# Redesigning a minibinder for TM_1000

The target is the UPF0332 protein TM_1000 from Thermotoga.

Target sequence: MNEKEKIIEYWRRRARECLDDAKLLLKNERLHSAVNRIYYALFYQVSALLLAKGLSFSKHSGVLAAFNREFVKTGKVNKELGKFYNRMFEHRKTGDYGELVEFEEENVKDWIRKAEGFLDAIEKLIEDLKRA

Starting binder: SDNINNPLDTAGVFARALRMLKAGGVTEADAQSAARSMTDELARKTGMSEGDAAVFYADLLDFMRQWRKENGQ

Predicted structure:
Amino acid sequence: MNEKEKIIEYWRRRARECLDDAKLLLKNERLHSAVNRIYYALFYQVSALLLAKGLSFSKHSGVLAAFNREFVKTGKVNKELGKFYNRMFEHRKTGDYGELVEFEEENVKDWIRKAEGFLDAIEKLIEDLKRA
Amino acid sequence: SDNINNPLDTAGVFARALRMLKAGGVTEADAQSAARSMTDELARKTGMSEGDAAVFYADLLDFMRQWRKENGQ
């Protein structure tokens, strides 16, 4: 397994671990922490996808921009998944911008389910790129 | 070519760490020091937030530890 493949596999593993952590945090009513883990699950999986195309970035906004440009706007990823990533990206702001946000348990539960589908969809694209 | 050779992005830093590990002789202390140094350089040069840098450091160190464990080190 070459260097790129090693890094892709590590980020895919981190994506699943973050989502598992989000589920545990939800069970313990740690809603802000769960949302943070949901965002990072998506971020790691998208970072792995972009690296499979030979792209990497230093900033979260760079990952967002490239994901939209290379996959959402091209129709390779449906627009609902793109909107979901954008939504979770905005929720990350509490750590960087100091905004107060209250989350509802029902919404976080739904976001975890959407994140599972998101990771699965991106996984298939990563595998397709590896075979191409 | 790939961003994997760019030391100012996340994949490039991970690749640099991997190359250090493959060269051999990397102790746990070396891994911690390298992860800290590489993260600090990336954060300083790219304007990464303190929170994002902390996450990146933890991931980079975990990546190095996983490699060392898988390779009998």

All structures here are computed models, and the binding outcomes are predicted from them rather than measured.

## Round 1: Phe14Lys and Gln66Tyr

The binder's Phe14, in helix 1, rests against target Ile7, Tyr10 and Trp11, while its Gln66, in helix 3, hydrogen-bonds to target Arg13. Which way would Phe14Lys with Gln66Tyr move binding?

Prediction: Neither way. The starting design remains the incumbent, our best so far.

Lys14 keeps target Ile7 and Trp11 but loses Tyr10. The binder's Tyr66 lies against target Tyr10 and Arg13, possibly compensating.

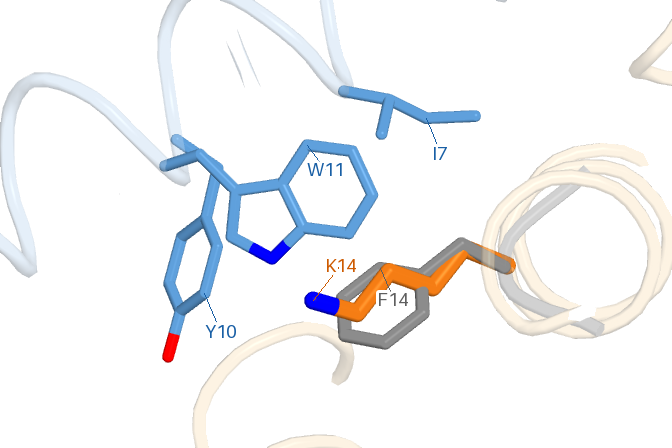
Phe14Lys, old side chain gray and new orange, with target Ile7, Tyr10 and Trp11 in blue. Throughout, dashed lines are the polar contacts of just the one model drawn; the text follows the consensus of the predictions, so the two can differ.

## Round 2: Asp52Lys

Asp52, in binder helix 3, forms a salt bridge with target Arg92. Is Asp52Lys worth synthesizing for tighter binding?

Prediction: No, it probably binds far worse.

The variant cannot be placed reliably on the target. Repulsion between lysine and the target's arginine is a plausible cause.

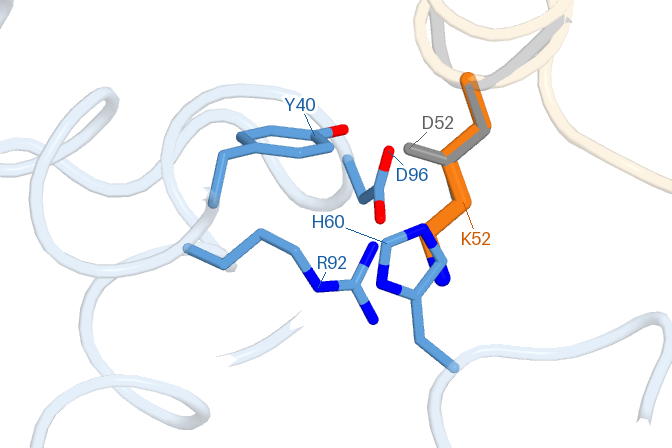
Asp52Lys overlaid on the incumbent's pose, near target Tyr40, His60 and Arg92.

## Round 3: Asp2Glu and Arg44Glu

Binder loop residue Asp2 pairs with target Lys4; Arg44, in binder helix 2, has no stable contact. Does Asp2Glu with Arg44Glu improve on the incumbent?

Prediction: No, they are roughly equal.

Glu2 only grazes target Lys4 and Gly54, and binder Glu44 stays unengaged. The original salt bridge seems dispensable.

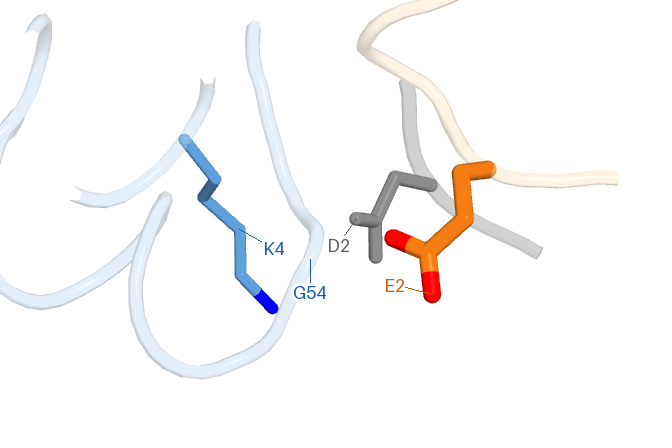
Asp2Glu beside target Lys4 and Gly54.

## Round 4: Ala11Arg

Ala11, in binder helix 1, touches target Leu51, and its backbone hydrogen-bonds to target Ser56. Does Ala11Arg hold the target more firmly?

Prediction: No, far less firmly.

Arginine touches both residues but loses the hydrogen bond, suggesting that it crowds a tight space.

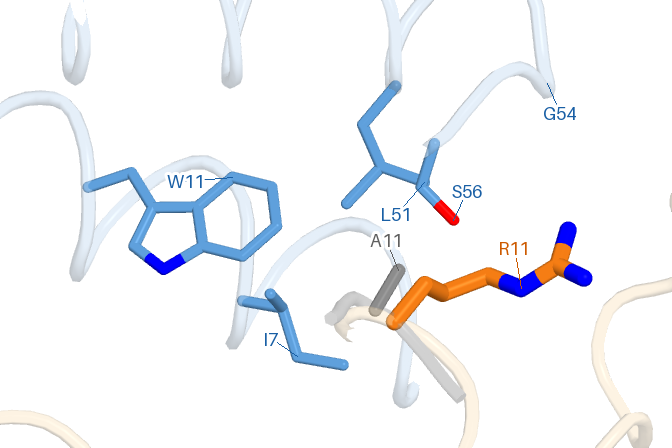
Ala11Arg among target Trp11, Leu51 and Ser56.

## Round 5: Leu18Arg and Val55Leu

Leu18, in binder helix 1, leans on target Glu3 and Lys6; Val55, in binder helix 3, meets target Tyr40. Where would Leu18Arg with Val55Leu take binding?

Prediction: Sharply downward.

No trustworthy bound arrangement emerges. Arginine might repel target Lys6, or leucine might crowd target Tyr40, but their effects cannot be separated.

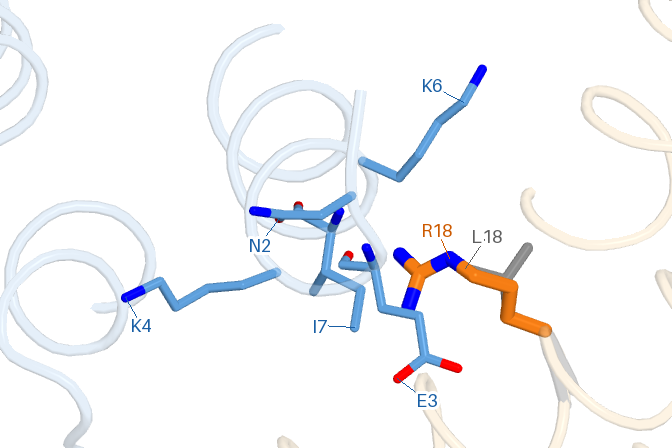
Leu18Arg overlaid on the incumbent's pose, near target Glu3, Lys6 and Ile7.

## Round 6: Ala11Val

Binder Ala11 offers target Leu51 just a methyl group. Is the bulkier Ala11Val worth making?

Prediction: No, it probably binds worse.

Valine touches target Trp11, Leu51 and Ser56 but lacks the backbone hydrogen bond to Ser56. Even modest branching may be too much here.

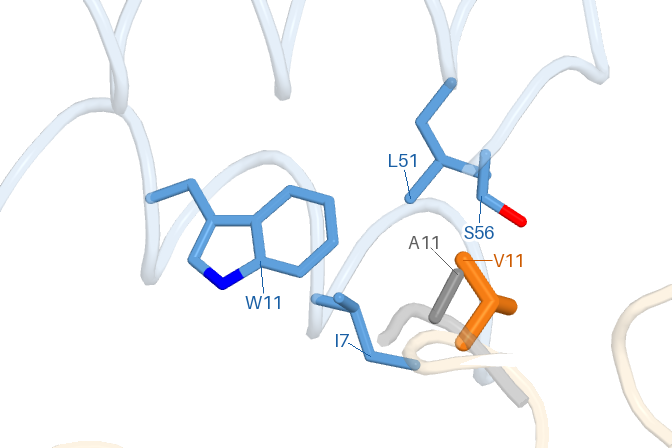
Ala11Val with target Trp11, Leu51 and Ser56.

## Round 7: Asp2Glu and Asp9Pro

In the binder's opening loop, Asp2 pairs with target Lys4, and Asp9 lies against target Ser56 and Phe57. Is Asp2Glu with Asp9Pro an improvement?

Prediction: No, it is about level with the incumbent.

Glu2 disengages and Pro9 keeps only target Ser56. New contacts from binder Thr10 and Met48 to target Ser58 may offset the losses.

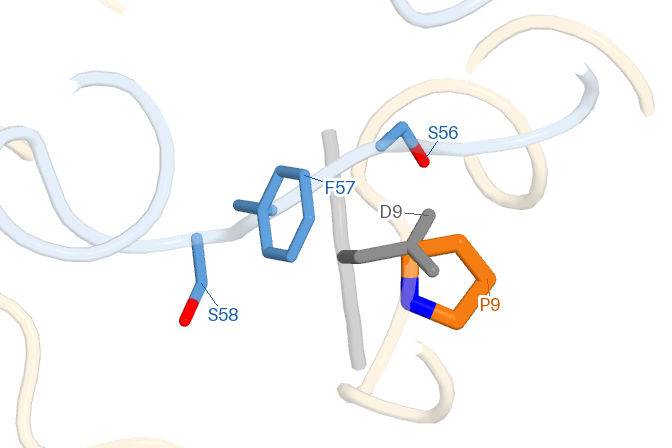
Asp9Pro beside target Ser56, Phe57 and Ser58.

## Round 8: Asp59Asn and Gln66Pro

In binder helix 3, Asp59 forms a salt bridge with target Arg14 and hydrogen bonds with target Tyr10 and Tyr44. Binder Gln66 bonds to target Arg13. Does Asp59Asn with Gln66Pro give a firmer grip?

Prediction: No, a much weaker one.

Asn59 keeps the hydrogen bonds but cannot form a salt bridge, and Pro66 makes no lasting contact. The lost charge, proline's tendency to break helices, or both could be responsible.

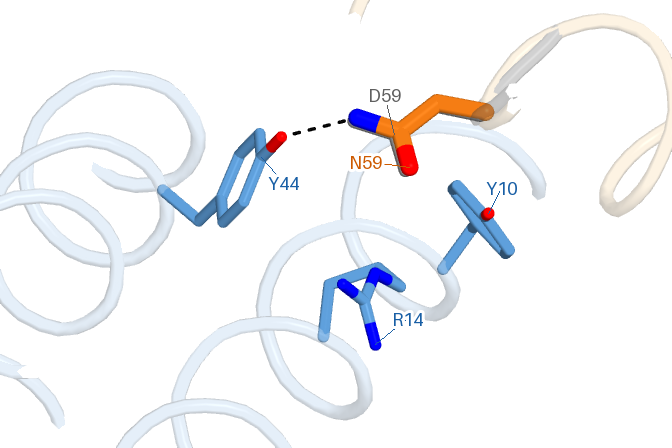
Asp59Asn with target Tyr10, Arg14 and Tyr44.

## Round 9: Asp62Glu

Asp62, in binder helix 3, touches and hydrogen-bonds to target Tyr10. In what direction would Asp62Glu shift binding?

Prediction: It stays about where it is.

The longer glutamate only brushes that tyrosine, so the hydrogen bond probably contributes little.

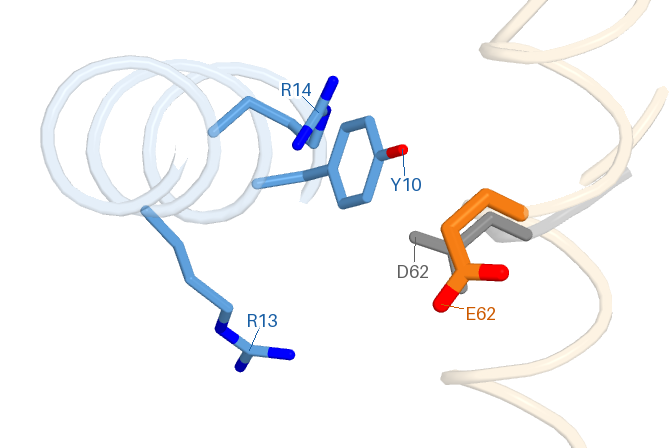
Asp62Glu near target Tyr10, Arg13 and Arg14.

## Round 10: Phe63Tyr and Glu70Asp

In binder helix 3, Phe63 sits against target Ile7 and Tyr10, and Glu70 forms a salt bridge with target Lys6. Is Phe63Tyr with Glu70Asp worth synthesizing?

Prediction: No, binding looks far worse.

Tyr63 keeps only target Tyr10, and the shorter Asp70 loses the bridge. A hydroxyl in a greasy patch may be costly, though neither substitution is tested alone.

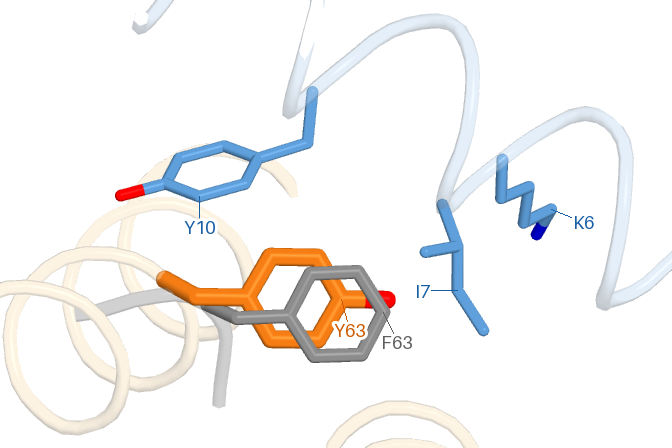
Phe63Tyr beside target Lys6, Ile7 and Tyr10.

## Round 11: Thr10Arg

Thr10, in binder helix 1, touches target Trp11 and hydrogen-bonds to the target's Ser56 and Phe57 backbone. Does Thr10Arg improve on the incumbent?

Prediction: Yes, it improves binding and becomes the new incumbent.

Arginine keeps the backbone pairing with target Phe57, lies along target Trp11, Phe43, Phe57 and Ser58, and hydrogen-bonds to that serine's backbone. Its long chain and flat, charged tip likely suit aromatic rings bordered by exposed backbone.

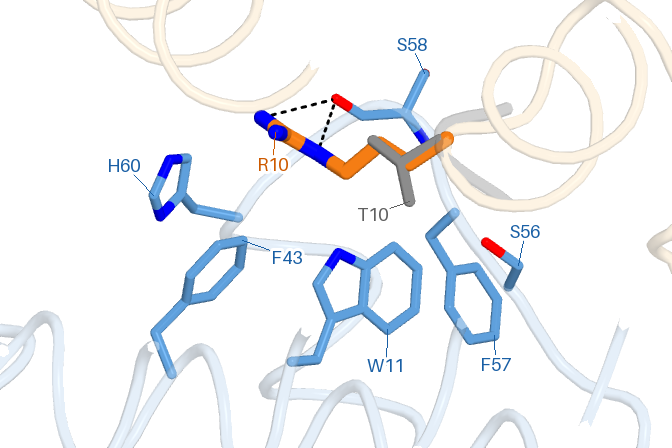
Thr10Arg among target Trp11, Phe43, Phe57 and Ser58.

## Round 12: Ala11Pro

Binder Ala11, now next to Arg10, touches target Leu51 and bonds through its backbone to target Ser56. Does Ala11Pro bind more firmly?

Prediction: No, less firmly.

Proline contacts target Trp11, Leu51 and Ser56, but the hydrogen bond disappears. Its ring leaves no backbone NH to donate, which may explain the setback.

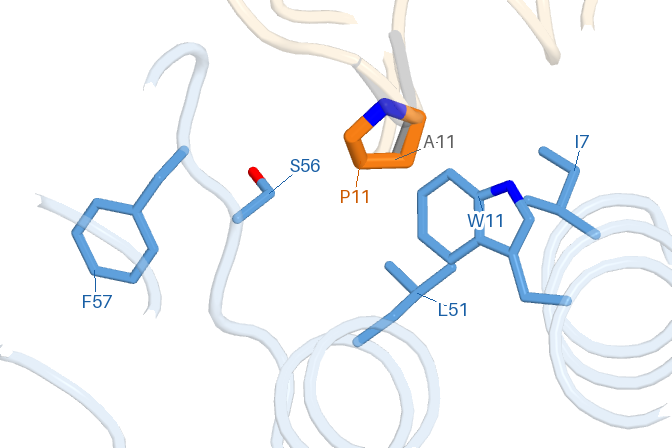
Ala11Pro near target Trp11, Leu51 and Ser56.

## Round 13: Asp9Thr and Gln66Ile

The incumbent's Asp9 touches target Ser56, while its Gln66 meets target Tyr10 and hydrogen-bonds to target Arg13. Which way would Asp9Thr with Gln66Ile move binding?

Prediction: Upward. Both substitutions join Thr10Arg in the incumbent.

Thr9 still touches target Ser56; Ile66 keeps target Tyr10 and gives up the hydrogen bond. These contacts do not explain the gain. A nonpolar neighbor may suit the tyrosine ring, but either substitution could be responsible.

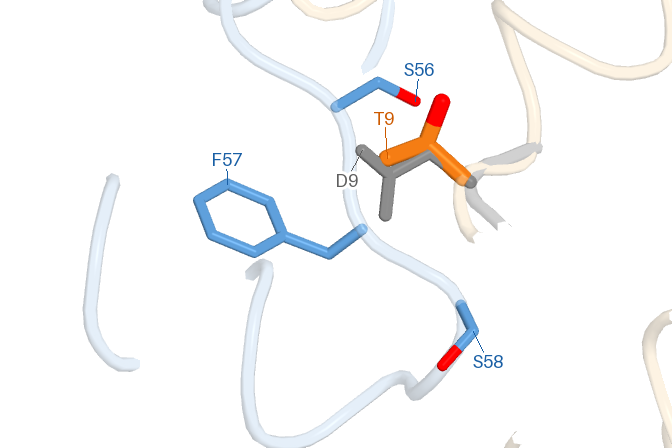
Asp9Thr beside target Ser56, Phe57 and Ser58.

## Round 14: Ile4Val

Binder loop residue Ile4 nestles against target Glu3, Lys4 and Ile7. Is Ile4Val worth making for tighter binding?

Prediction: Probably not; binding looks unchanged.

The smaller valine retains only target Lys4, suggesting that the other contacts add little.

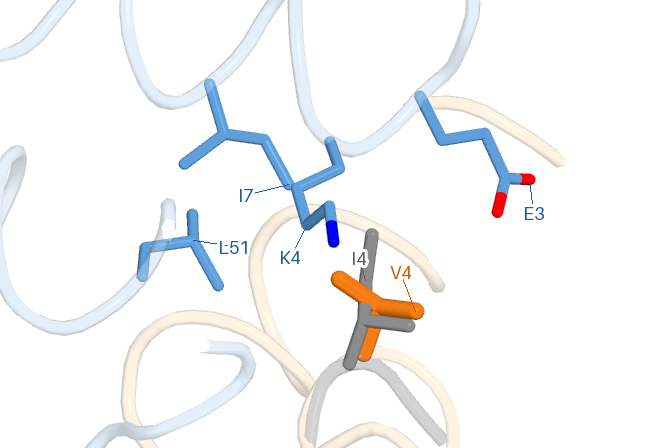
Ile4Val with target Glu3, Lys4 and Ile7.

## Round 15: Phe63Leu

Binder Phe63 spans target Ile7 and Tyr10. Is Phe63Leu a step forward?

Prediction: No, it roughly matches the incumbent.

Leucine keeps only the tyrosine, while binder Leu18 picks up target Ile7 and binder Lys22 pairs with target Glu3. An aromatic ring appears optional here.

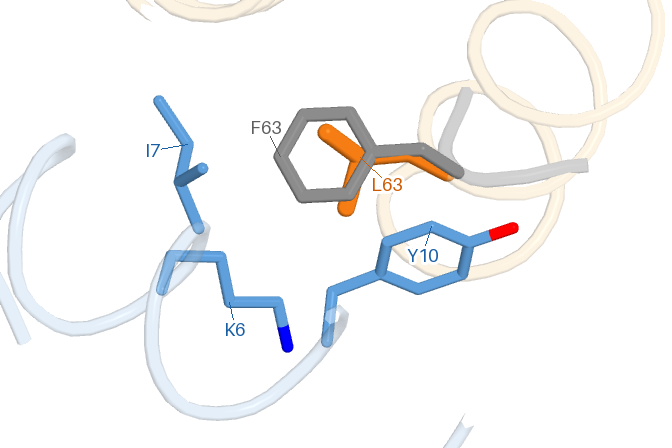
Phe63Leu near target Lys6, Ile7 and Tyr10.

## Round 16: Asp52Leu

In this incumbent, Asp52 only skims target Tyr40, His60 and Arg92. Does Asp52Leu hold the target more firmly?

Prediction: No, about as firmly.

Leucine settles against target Phe43, Lys59 and His60, but binder Arg10 loses hydrogen bonds to the backbone of target Phe57 and Ser58. Gains and losses may cancel. Unlike lysine, leucine brings no positive charge toward target Arg92.

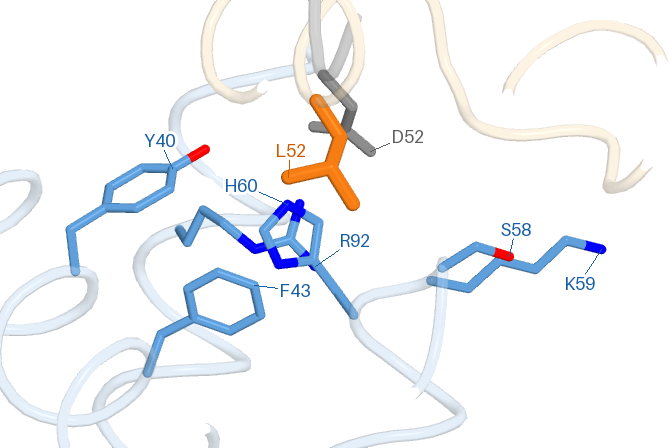
Asp52Leu among target Phe43, Lys59, His60 and Arg92.

## Round 17: Arg10His and Ala11Thr

Binder Arg10 lies along target Trp11, Phe43, Phe57 and Ser58; binder Ala11 meets target Trp11, Leu51 and Ser56. Where would Arg10His with Ala11Thr send binding?

Prediction: Downward.

His10 keeps its backbone pairing with target Phe57 but no longer packs against it. Thr11 hydrogen-bonds to target Ser56, yet binder Phe14 loses target Trp11 and binder Asn3 loses its bond to target Gly54. Extra bulk at position 11 would fit earlier rounds, though histidine may also be responsible.

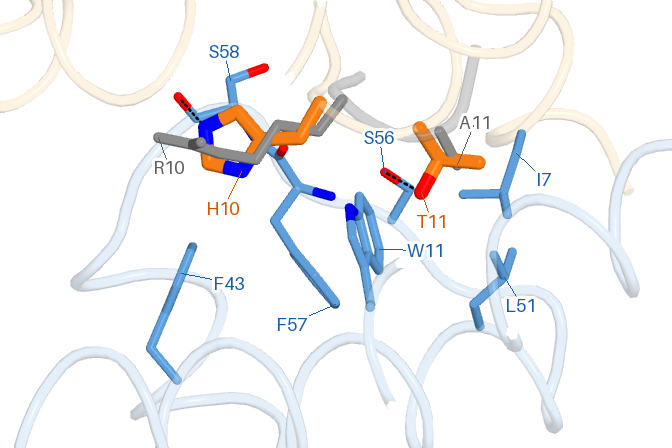
Arg10His and Ala11Thr with target Trp11, Phe43, Leu51, Ser56 and Phe57.

## Round 18: Ile4Met and Ala29Ser

Binder Ile4 touches target Glu3, Lys4 and Ile7; Ala29, in binder helix 2, has no persistent contact. Is Ile4Met with Ala29Ser worth synthesizing?

Prediction: Probably not; binding looks much the same.

Methionine keeps those contacts and adds target Leu51, while serine remains uninvolved. Position 4 seems tolerant of different nonpolar shapes.

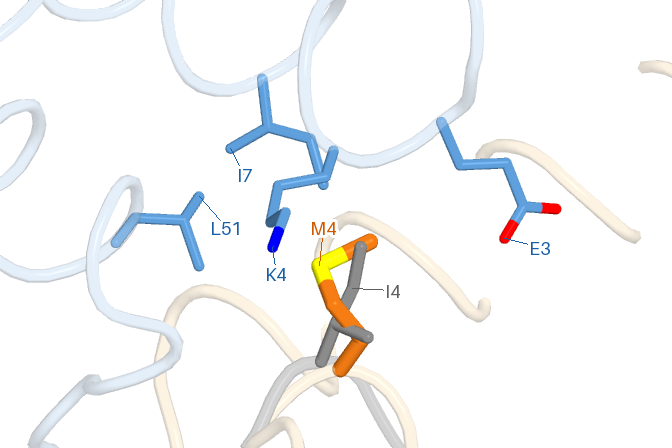
Ile4Met beside target Glu3, Lys4, Ile7 and Leu51.

## Round 19: Leu42Arg and Phe63Ile

Leu42, in binder helix 2, grazes target Ser58, and binder Phe63 rests on target Ile7 and Tyr10. Does Leu42Arg with Phe63Ile improve on the incumbent?

Prediction: No, it is a step backward.

Ile63 keeps both partners. Arg42 hydrogen-bonds to the backbone of target Ser58, while binder Arg10 loses its own bond there and its packing against target Phe57. The arginines may compete, although a cost from isoleucine cannot be excluded.

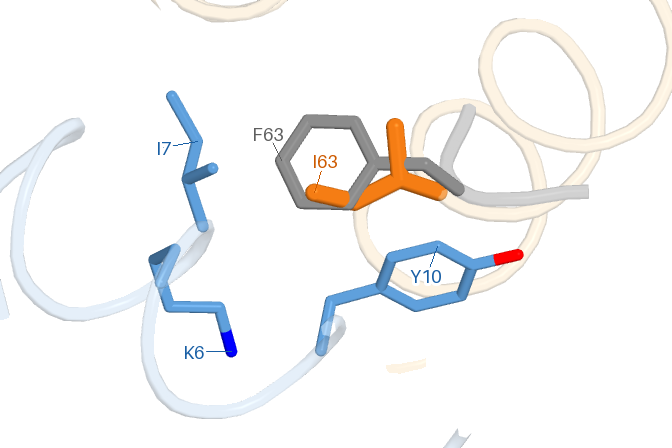
Phe63Ile with target Lys6, Ile7 and Tyr10.

## The final design: Asp9Thr, Thr10Arg and Gln66Ile

The best design is the incumbent from round 13, predicted to bind far better than the start, with a confidently modeled interface.

Final binder: SDNINNPLTRAGVFARALRMLKAGGVTEADAQSAARSMTDELARKTGMSEGDAAVFYADLLDFMRIWRKENGQ

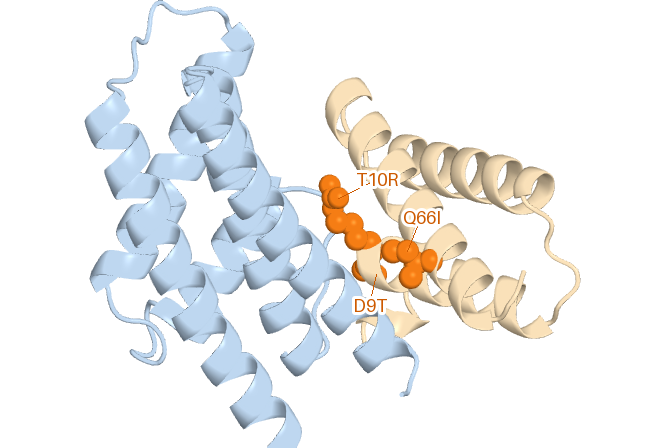
The final complex, target pale blue and binder pale orange, with Asp9Thr, Thr10Arg and Gln66Ile as orange spheres.

## What this target wants

The predictions favor arginine at binder position 10, reaching across target Trp11, Phe43 and Phe57 and bonding to the loop backbone there. It is the only gain traced to a single substitution. Next door they favor a small alanine at 11: arginine, valine and proline each fare worse, as does threonine alongside Arg10His. Thr9 and Ile66 are favored as a pair.

Binder Phe14 and Phe63 cover the nonpolar patch at target Ile7 and Tyr10, with leucine an acceptable alternative at 63. The models also support keeping binder Leu18 and Val55, and the acidic Asp59 and Glu70 opposite target Arg14 and Lys6, though that evidence comes from paired substitutions. Binder positions 2, 4 and 62 tolerate conservative changes.

The predictions argue against bulk at binder position 11 and positive charge at 52. More tentatively, they discourage proline within helix 3, tyrosine at 63 and a second arginine competing for target Ser58.